The target is an ETS domain-containing protein from the leech Helobdella robusta, possibly a single domain of it.

Target sequence: GCSGQIQLWQFLLELLSDAGNSNFISWEGDGGEFKLVDPDEVARKWGEKKSKPNMNYDKLSRALRYYYDKNIMAKVQGKRYAYKFDFVGLAQALQPPSTNG

Starting nanobody, numbered sequentially along the chain: QVQLQESGGGLVQPGGSLRLSCAASGSVEDFLGMGWYRQPPGKQREWVATIINATDLFYADSVKGRFAISRDNAKNTVYLQMNDLKPEDTAVYYCNAAWYGSASWGQGTQVTVSS

Predicted complex (target, then binder):
Amino acid sequence: GCSGQIQLWQFLLELLSDAGNSNFISWEGDGGEFKLVDPDEVARKWGEKKSKPNMNYDKLSRALRYYYDKNIMAKVQGKRYAYKFDFVGLAQALQPPSTNG
Amino acid sequence: QVQLQESGGGLVQPGGSLRLSCAASGSVEDFLGMGWYRQPPGKQREWVATIINATDLFYADSVKGRFAISRDNAKNTVYLQMNDLKPEDTAVYYCNAAWYGSASWGQGTQVTVSS
Repeated sequence: GCSGQIQLWQFLLELLSDAGNSNFISWEGDGGEFKLVDPDEVARKWGEKKSKPNMNYDKLSRALRYYYDKNIMAKVQGKRYAYKFDFVGLAQALQPPSTNG
Repeated sequence: QVQLQESGGGLVQPGGSLRLSCAASGSVEDFLGMGWYRQPPGKQREWVATIINATDLFYADSVKGRFAISRDNAKNTVYLQMNDLKPEDTAVYYCNAAWYGSASWGQGTQVTVSS
């Protein structure tokens, strides 16, 4: 099946919400930090979700860097495969109630 | 499309408590996560709390120990219990929810902490 509506950040939150996935992705640190414990497995599962059999971590990590410019995520300096959600930026990127509406 | 309705705001004295509710309606099978945000007068919107599933709870430092987020799965409703309220908690409180391919904001509920 194809789910063209799901975004990578939504997919990662889905994986993180299931403790059964802790062998390859888990929350760490304070305030939204997480680690790709097995980055290749995360990339494989993302590829399955999007019907993209050539998905790999290099491609997934490039997609995550796009989120830095959108203020959705940041890379955790000094920690390999570690990222942090920016819940303020994420909420603003979705549908902010900023004007007449 | 999912609609969100906040309720429970009002005027309260310092040290008091309020419980905010954010009820979701519409055709949403699973929520990925829900959060509370607030906009104090003359300031930018700030994050307050997030719940992802019943077990992953995150709080801003300014509210830890005073606020508690929870979820009622049967009612598709998320709550924010606010205790020991202070004048700096005065703000419009918004809820936000995300699910597959979409996200929604509520219209906001005013909380005023004043003697």

All structures and binding changes described here are computed predictions, not experimental observations.

What happens with F58L, in the binder's CDR2?

Prediction: the variant outperforms the starting design in silico by a wide margin. F58 lies against the target's W27, G31 and G32, whereas leucine keeps W27 and meets D30 and F87. Nearby, the binder's Y59 gains a backbone hydrogen bond to target D30, and its framework residues Y37 and W47 reach V88 and G31, although its T50 leaves F87. A smaller hydrophobic side chain probably lets the surrounding surfaces settle together. This variant becomes the baseline.

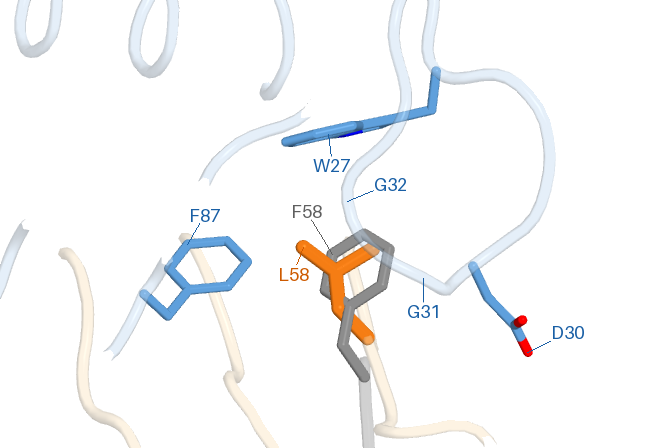
F58L beside target W27, D30, G31, G32 and F87, with the old side chain in gray, the new one in orange and target residues in blue. Dashes in these pictures mark polar contacts in a single prediction; the discussion ignores those that don't recur across predictions.

How does D56T, also in CDR2, compare?

Prediction: binding is improved. The binder's D56 both touches and hydrogen-bonds to W27, on a target strand, and threonine keeps the contact without the bond. A small neutral residue may suit this aromatic neighbor better than a carboxylate, which is costly to shield from water. T56 joins the baseline.

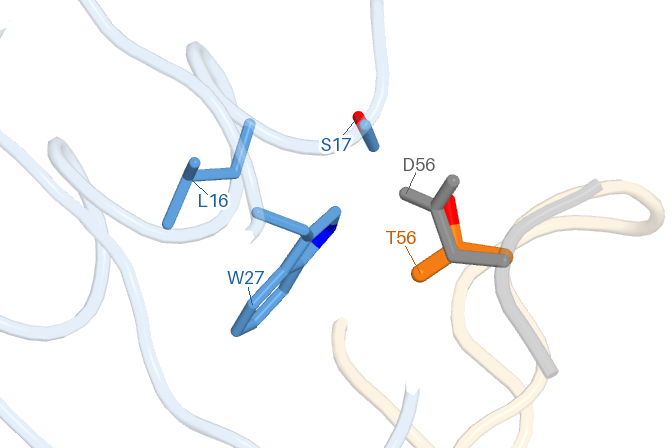
D56T with target L16, S17 and W27.

What follows from combining L32V in CDR1, L58R in CDR2 and S102L in CDR3?

Prediction: the variant underperforms badly in silico, and the model cannot place it reliably on the target. In the baseline, binder L32 touches target L13, L58 sits against W27, D30 and F87, and S102 grazes L94. Arginine puts a long, charged side chain at a largely hydrophobic site, a plausible cost, but the three replacements cannot be judged separately. None is kept.

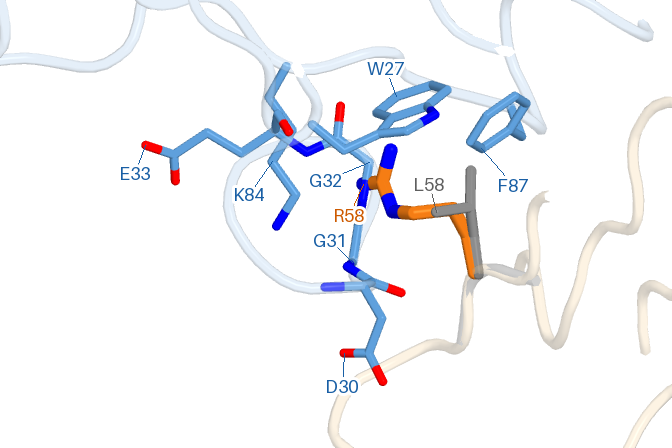
L58R, with the variant laid onto the earlier design's pose, near target W27, D30 and F87.

What does Y100G do in CDR3?

Prediction: binding is reduced. The binder's Y100 rests against Q10 on a target helix, while glycine makes no lasting contact. Binder A103 also loses target L94, and a new hydrogen bond between framework W105 and target Q95 evidently does not compensate. Removing the ring may leave this loop less well supported, and the baseline keeps Y100.

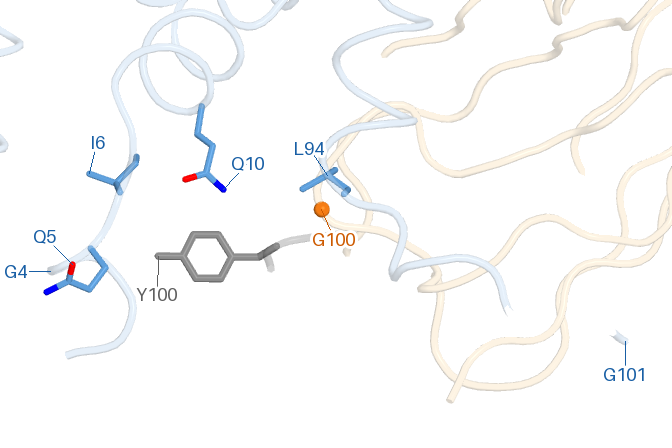
Y100G with target G4, Q5, I6, Q10 and L94.

How does the binder respond to L58M?

Prediction: it underperforms the baseline in silico. Methionine retains target W27 and D30 but touches G31 in place of F87. The binder also loses N53's hydrogen bond to target S17 and K64's close contact with D30. Both side chains are hydrophobic, so leucine's branched shape may be what fits between the target's aromatic rings. L58 stays.

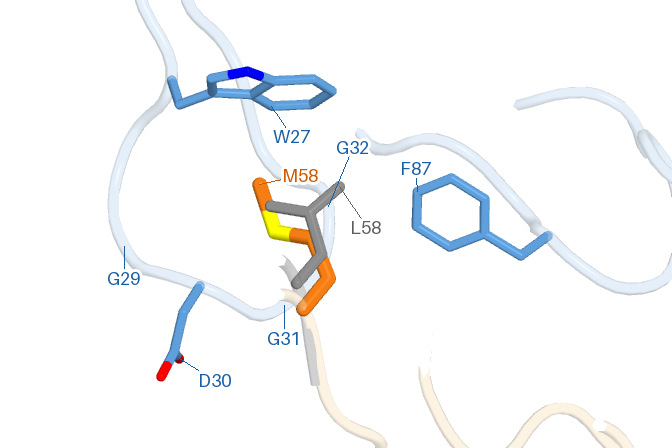
L58M among target W27, D30, G31 and F87.

What is the effect of A98I in CDR3?

Prediction: the variant outperforms the baseline in silico. The binder's alanine only brushes L94 on a target helix, whereas isoleucine makes a firm contact with it. In CDR2, T55 also gains a hydrogen bond to the backbone of target S17. The larger side chain likely covers hydrophobic surface that alanine leaves open. I98 is carried forward.

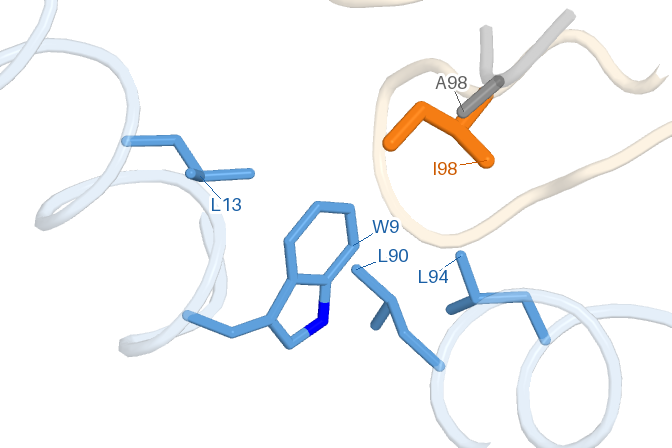
A98I facing target W9, L13, L90 and L94.

What about I52F and T56F in CDR2, together with N96L at the base of CDR3?

Prediction: binding is sharply reduced, and no dependable binding geometry emerges. Beforehand, binder I52 touches target L13, T56 touches W27, and N96 just reaches A91. Two added rings could crowd the surface around W27, though no single replacement can be blamed. The baseline stands.

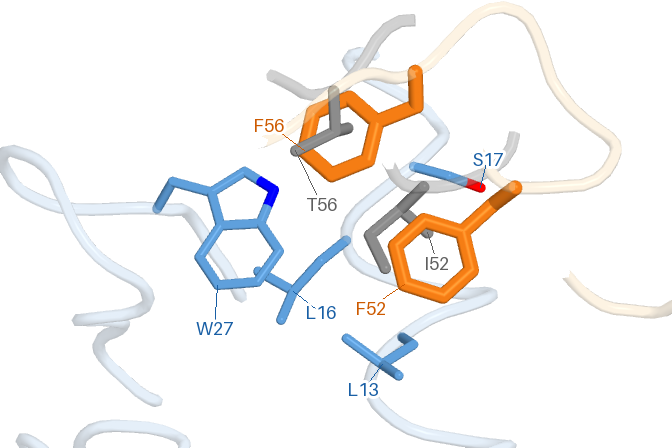
T56F and I52F with target L13, L16, S17 and W27.

How does G101D, in CDR3, fare?

Prediction: it underperforms in silico. The binder's glycine lightly touches target W9, Q10 and L94, and aspartate retains only the faint contact with Q10. Binder I98 gains target L90, and Y100 gains a backbone hydrogen bond to Q10. Across the interface, however, L58 and Y59 lose their hold on target D30, while binder D61 comes close to that like charge. These distant changes may explain more than the aspartate's own contacts do. The replacement is set aside.

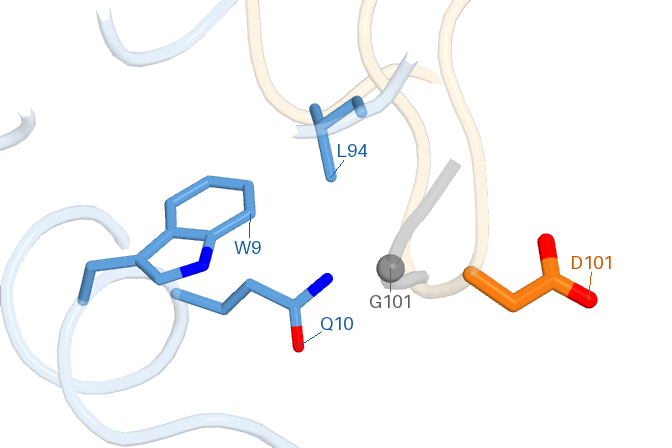
G101D near target W9, Q10 and L94.

What happens when L58F restores the starting residue?

Prediction: binding is greatly reduced. Phenylalanine keeps leucine's partners on the target, W27, D30 and F87, and adds G31 and G32. Yet framework Y37 loses its side-chain contacts with target F87 and V88, and W47 trades G31 for V88. Binder L32 gains target E14, and N53 bonds to the S17 backbone. The ring seems to make its extra contacts at the framework's expense, so L58 remains.

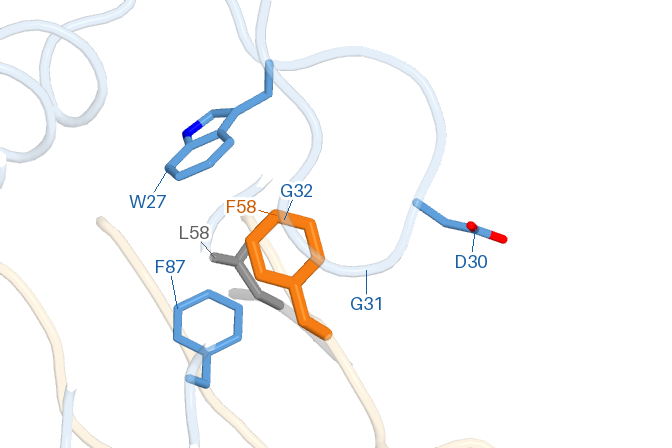
L58F against target W27, D30, G31, G32 and F87.

What do T56I, L57I and L58V do together in CDR2?

Prediction: the variant strongly underperforms in silico. Binder I56 keeps target W27 and adds S17, but position 57 loses its slight touch on D30, and V58 meets only G31 instead of W27, D30 and F87. Binder Y59 and K64 lose contacts with D30, and A103 leaves L94. Valine may be too short to span leucine's site, although its effect is not isolated. All three are discarded.

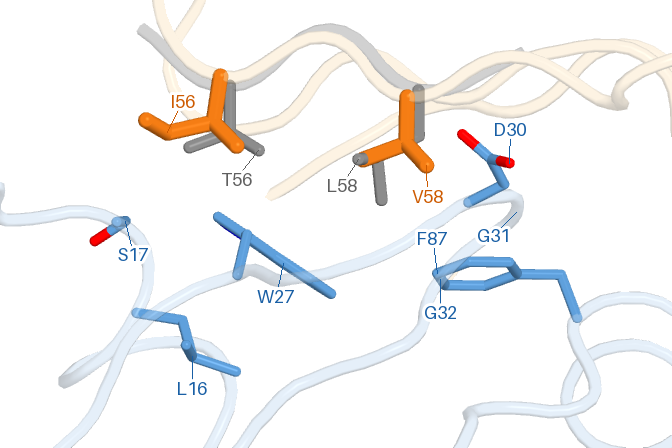
L58V and T56I with target S17, W27, D30, G31 and F87.

What comes of G33A in CDR1 combined with Y100G and G101D in CDR3?

Prediction: binding is improved. Binder position 33 has no persistent target contact as either glycine or alanine. Y100's contacts with target G4 and Q10 give way to a backbone hydrogen bond from G100 to Q10, D101 only skims L94, and I98 gains L90. Each CDR3 replacement was unfavorable alone on an earlier baseline, so context matters. The loop may settle differently here, but the contacts do not reveal which replacement is responsible. All three enter the baseline.

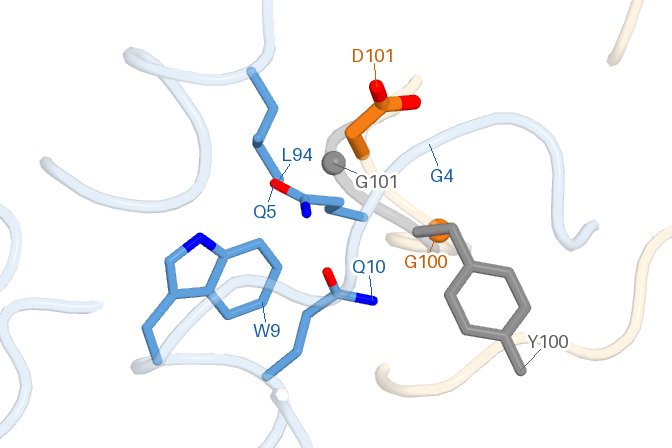
Y100G and G101D beside target G4, W9, Q10 and L94.

How does N96Y, at the base of CDR3, affect the design?

Prediction: binding is reduced by a large amount. Tyrosine turns the binder's marginal contact with target A91 into a full one, and binder R45, W47 and A103 gain contacts with Q92, V88 and A91, respectively. But Y37 loses both its contact with target F87 and its hydrogen bond to that backbone, and T55 loses its bond to S17. The bulky ring probably disturbs how the framework sits on this helix. N96 is retained.

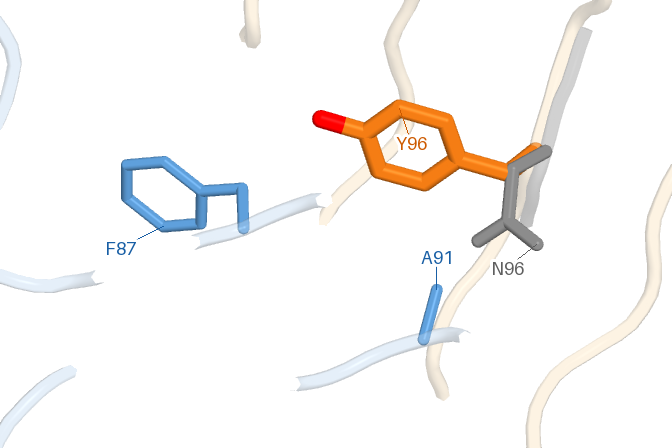
N96Y next to target F87 and A91.

What does the reversion D101G do?

Prediction: binding is essentially unchanged. The binder's aspartate grazes target L94, and glycine grazes W9, Q10 and L94, so neither is an anchor. The earlier three-part gain therefore appears not to need D101, leaving G33A, Y100G or both as its likely source. The baseline keeps D101.

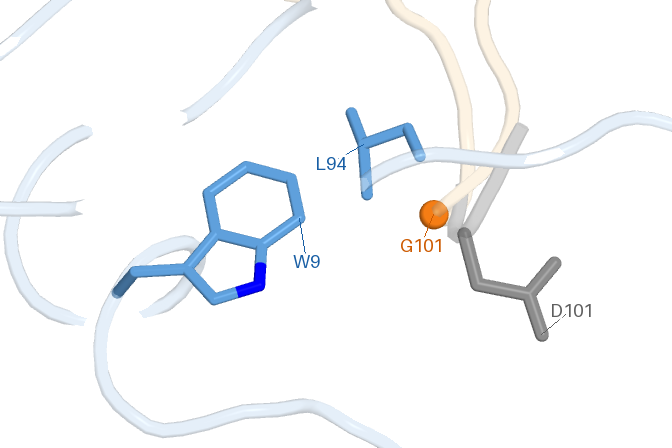
D101G with target W9 and L94.

What results from N53D and L58F in CDR2, plus N96D?

Prediction: the variant underperforms severely in silico, with no trustworthy placement on the target. In the baseline, binder N53 hydrogen-bonds to target S17, L58 lies against W27, D30 and F87, and N96 is at the edge of A91. L58F was already costly alone, and the new negative charges may add to that, but their share is unknown. The baseline is left as it is.

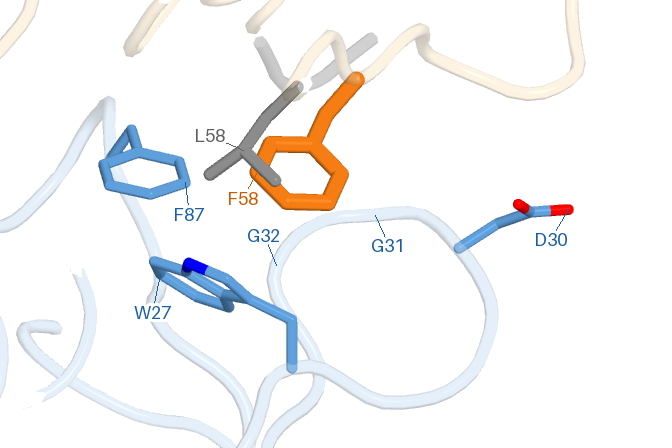
L58F with target W27, D30, G31, G32 and F87.

Does A103Q, in CDR3, make a difference?

Prediction: the variant performs about as well as the baseline in silico. Both alanine and glutamine touch target L94. The longer side chain can presumably keep that contact while turning its polar end toward water. A103 stays.

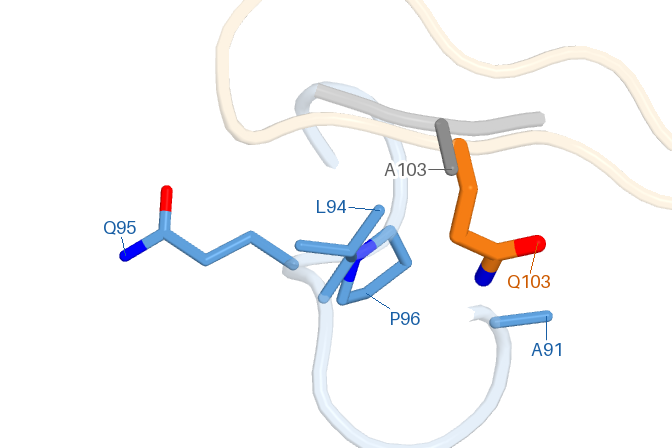
A103Q near target A91, L94, Q95 and P96.

How do Y59R in CDR2 and D101P and S102T in CDR3 fare together?

Prediction: binding is about the same. Binder R59 preserves the backbone hydrogen bond to target D30 and adds a salt bridge, while K64 loses its close contact there. P101 still only brushes target L94, and position 102 moves from the edge of L94 onto P96. Binder L32 and W105 pick up target Q10 and Q92. These additions may be too exposed to matter, or may offset the loss. None is adopted.

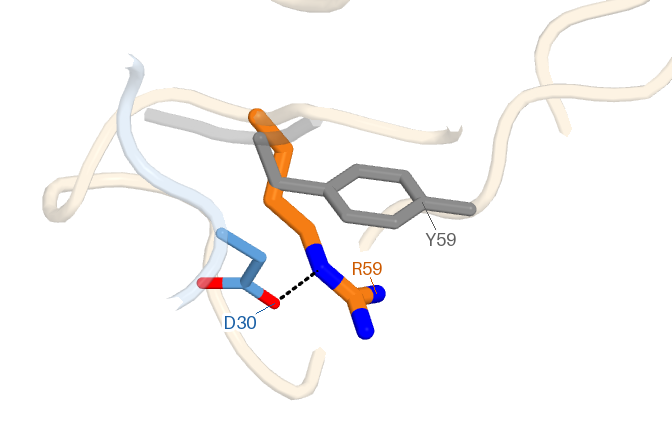
Y59R beside target D30.

What happens with I98D in CDR3?

Prediction: binding is heavily reduced. The binder's isoleucine nestles against target W9, L90 and L94, whereas aspartate holds none of them. The binder shifts on the target, and its N53 and T55 lose their hydrogen bonds to S17. Together with the gain from alanine to isoleucine, this suggests that the patch needs a substantial nonpolar side chain. I98 is kept.

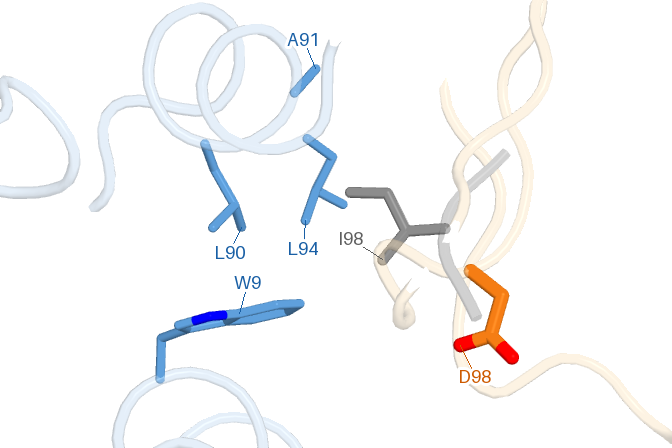
I98D facing target W9, L90, A91 and L94.

The best design overall carries G33A, D56T, F58L, A98I, Y100G and G101D. It far outperforms the starting nanobody in silico, and its interface is modelled with confidence.

Final sequence: QVQLQESGGGLVQPGGSLRLSCAASGSVEDFLAMGWYRQPPGKQREWVATIINATTLLYADSVKGRFAISRDNAKNTVYLQMNDLKPEDTAVYYCNAIWGDSASWGQGTQVTVSS

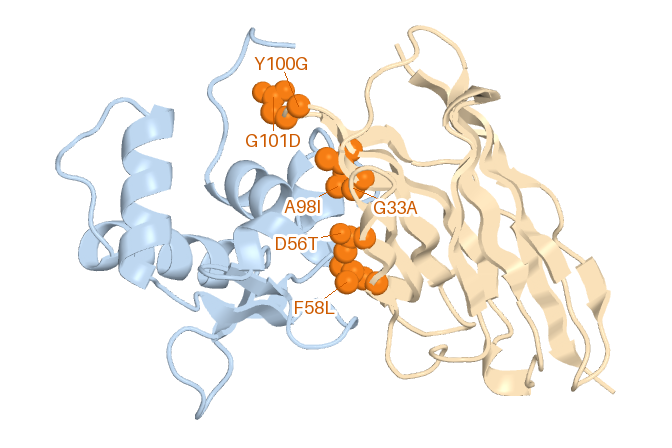
The whole final complex, with the target in pale blue, the binder in pale orange and side chains that differ from the start as orange spheres.

The predictions favor a binder that covers two hydrophobic areas of this target with well-fitted aliphatic side chains. At target W27 and F87, they prefer leucine at binder position 58 to methionine or phenylalanine, and neutral threonine at 56 to aspartate. At target W9, L90 and L94, they prefer isoleucine at 98 to alanine or aspartate.

Around these sites, the favored design keeps framework Y37 and W47 against target F87. It also holds hydrogen bonds from Y37 to the F87 backbone, from N53 and T55 to S17, from Y59 to D30 and from G100 to Q10, along with K64's salt bridge to D30. Binder positions 101 and 103 appear more tolerant in this design, and glycine at 100 is favored only in combination with other replacements. The predictions argue against aromatic bulk at 58 or 96, a negative charge at 98, and extra contacts that come at the cost of Y37's hold on target F87.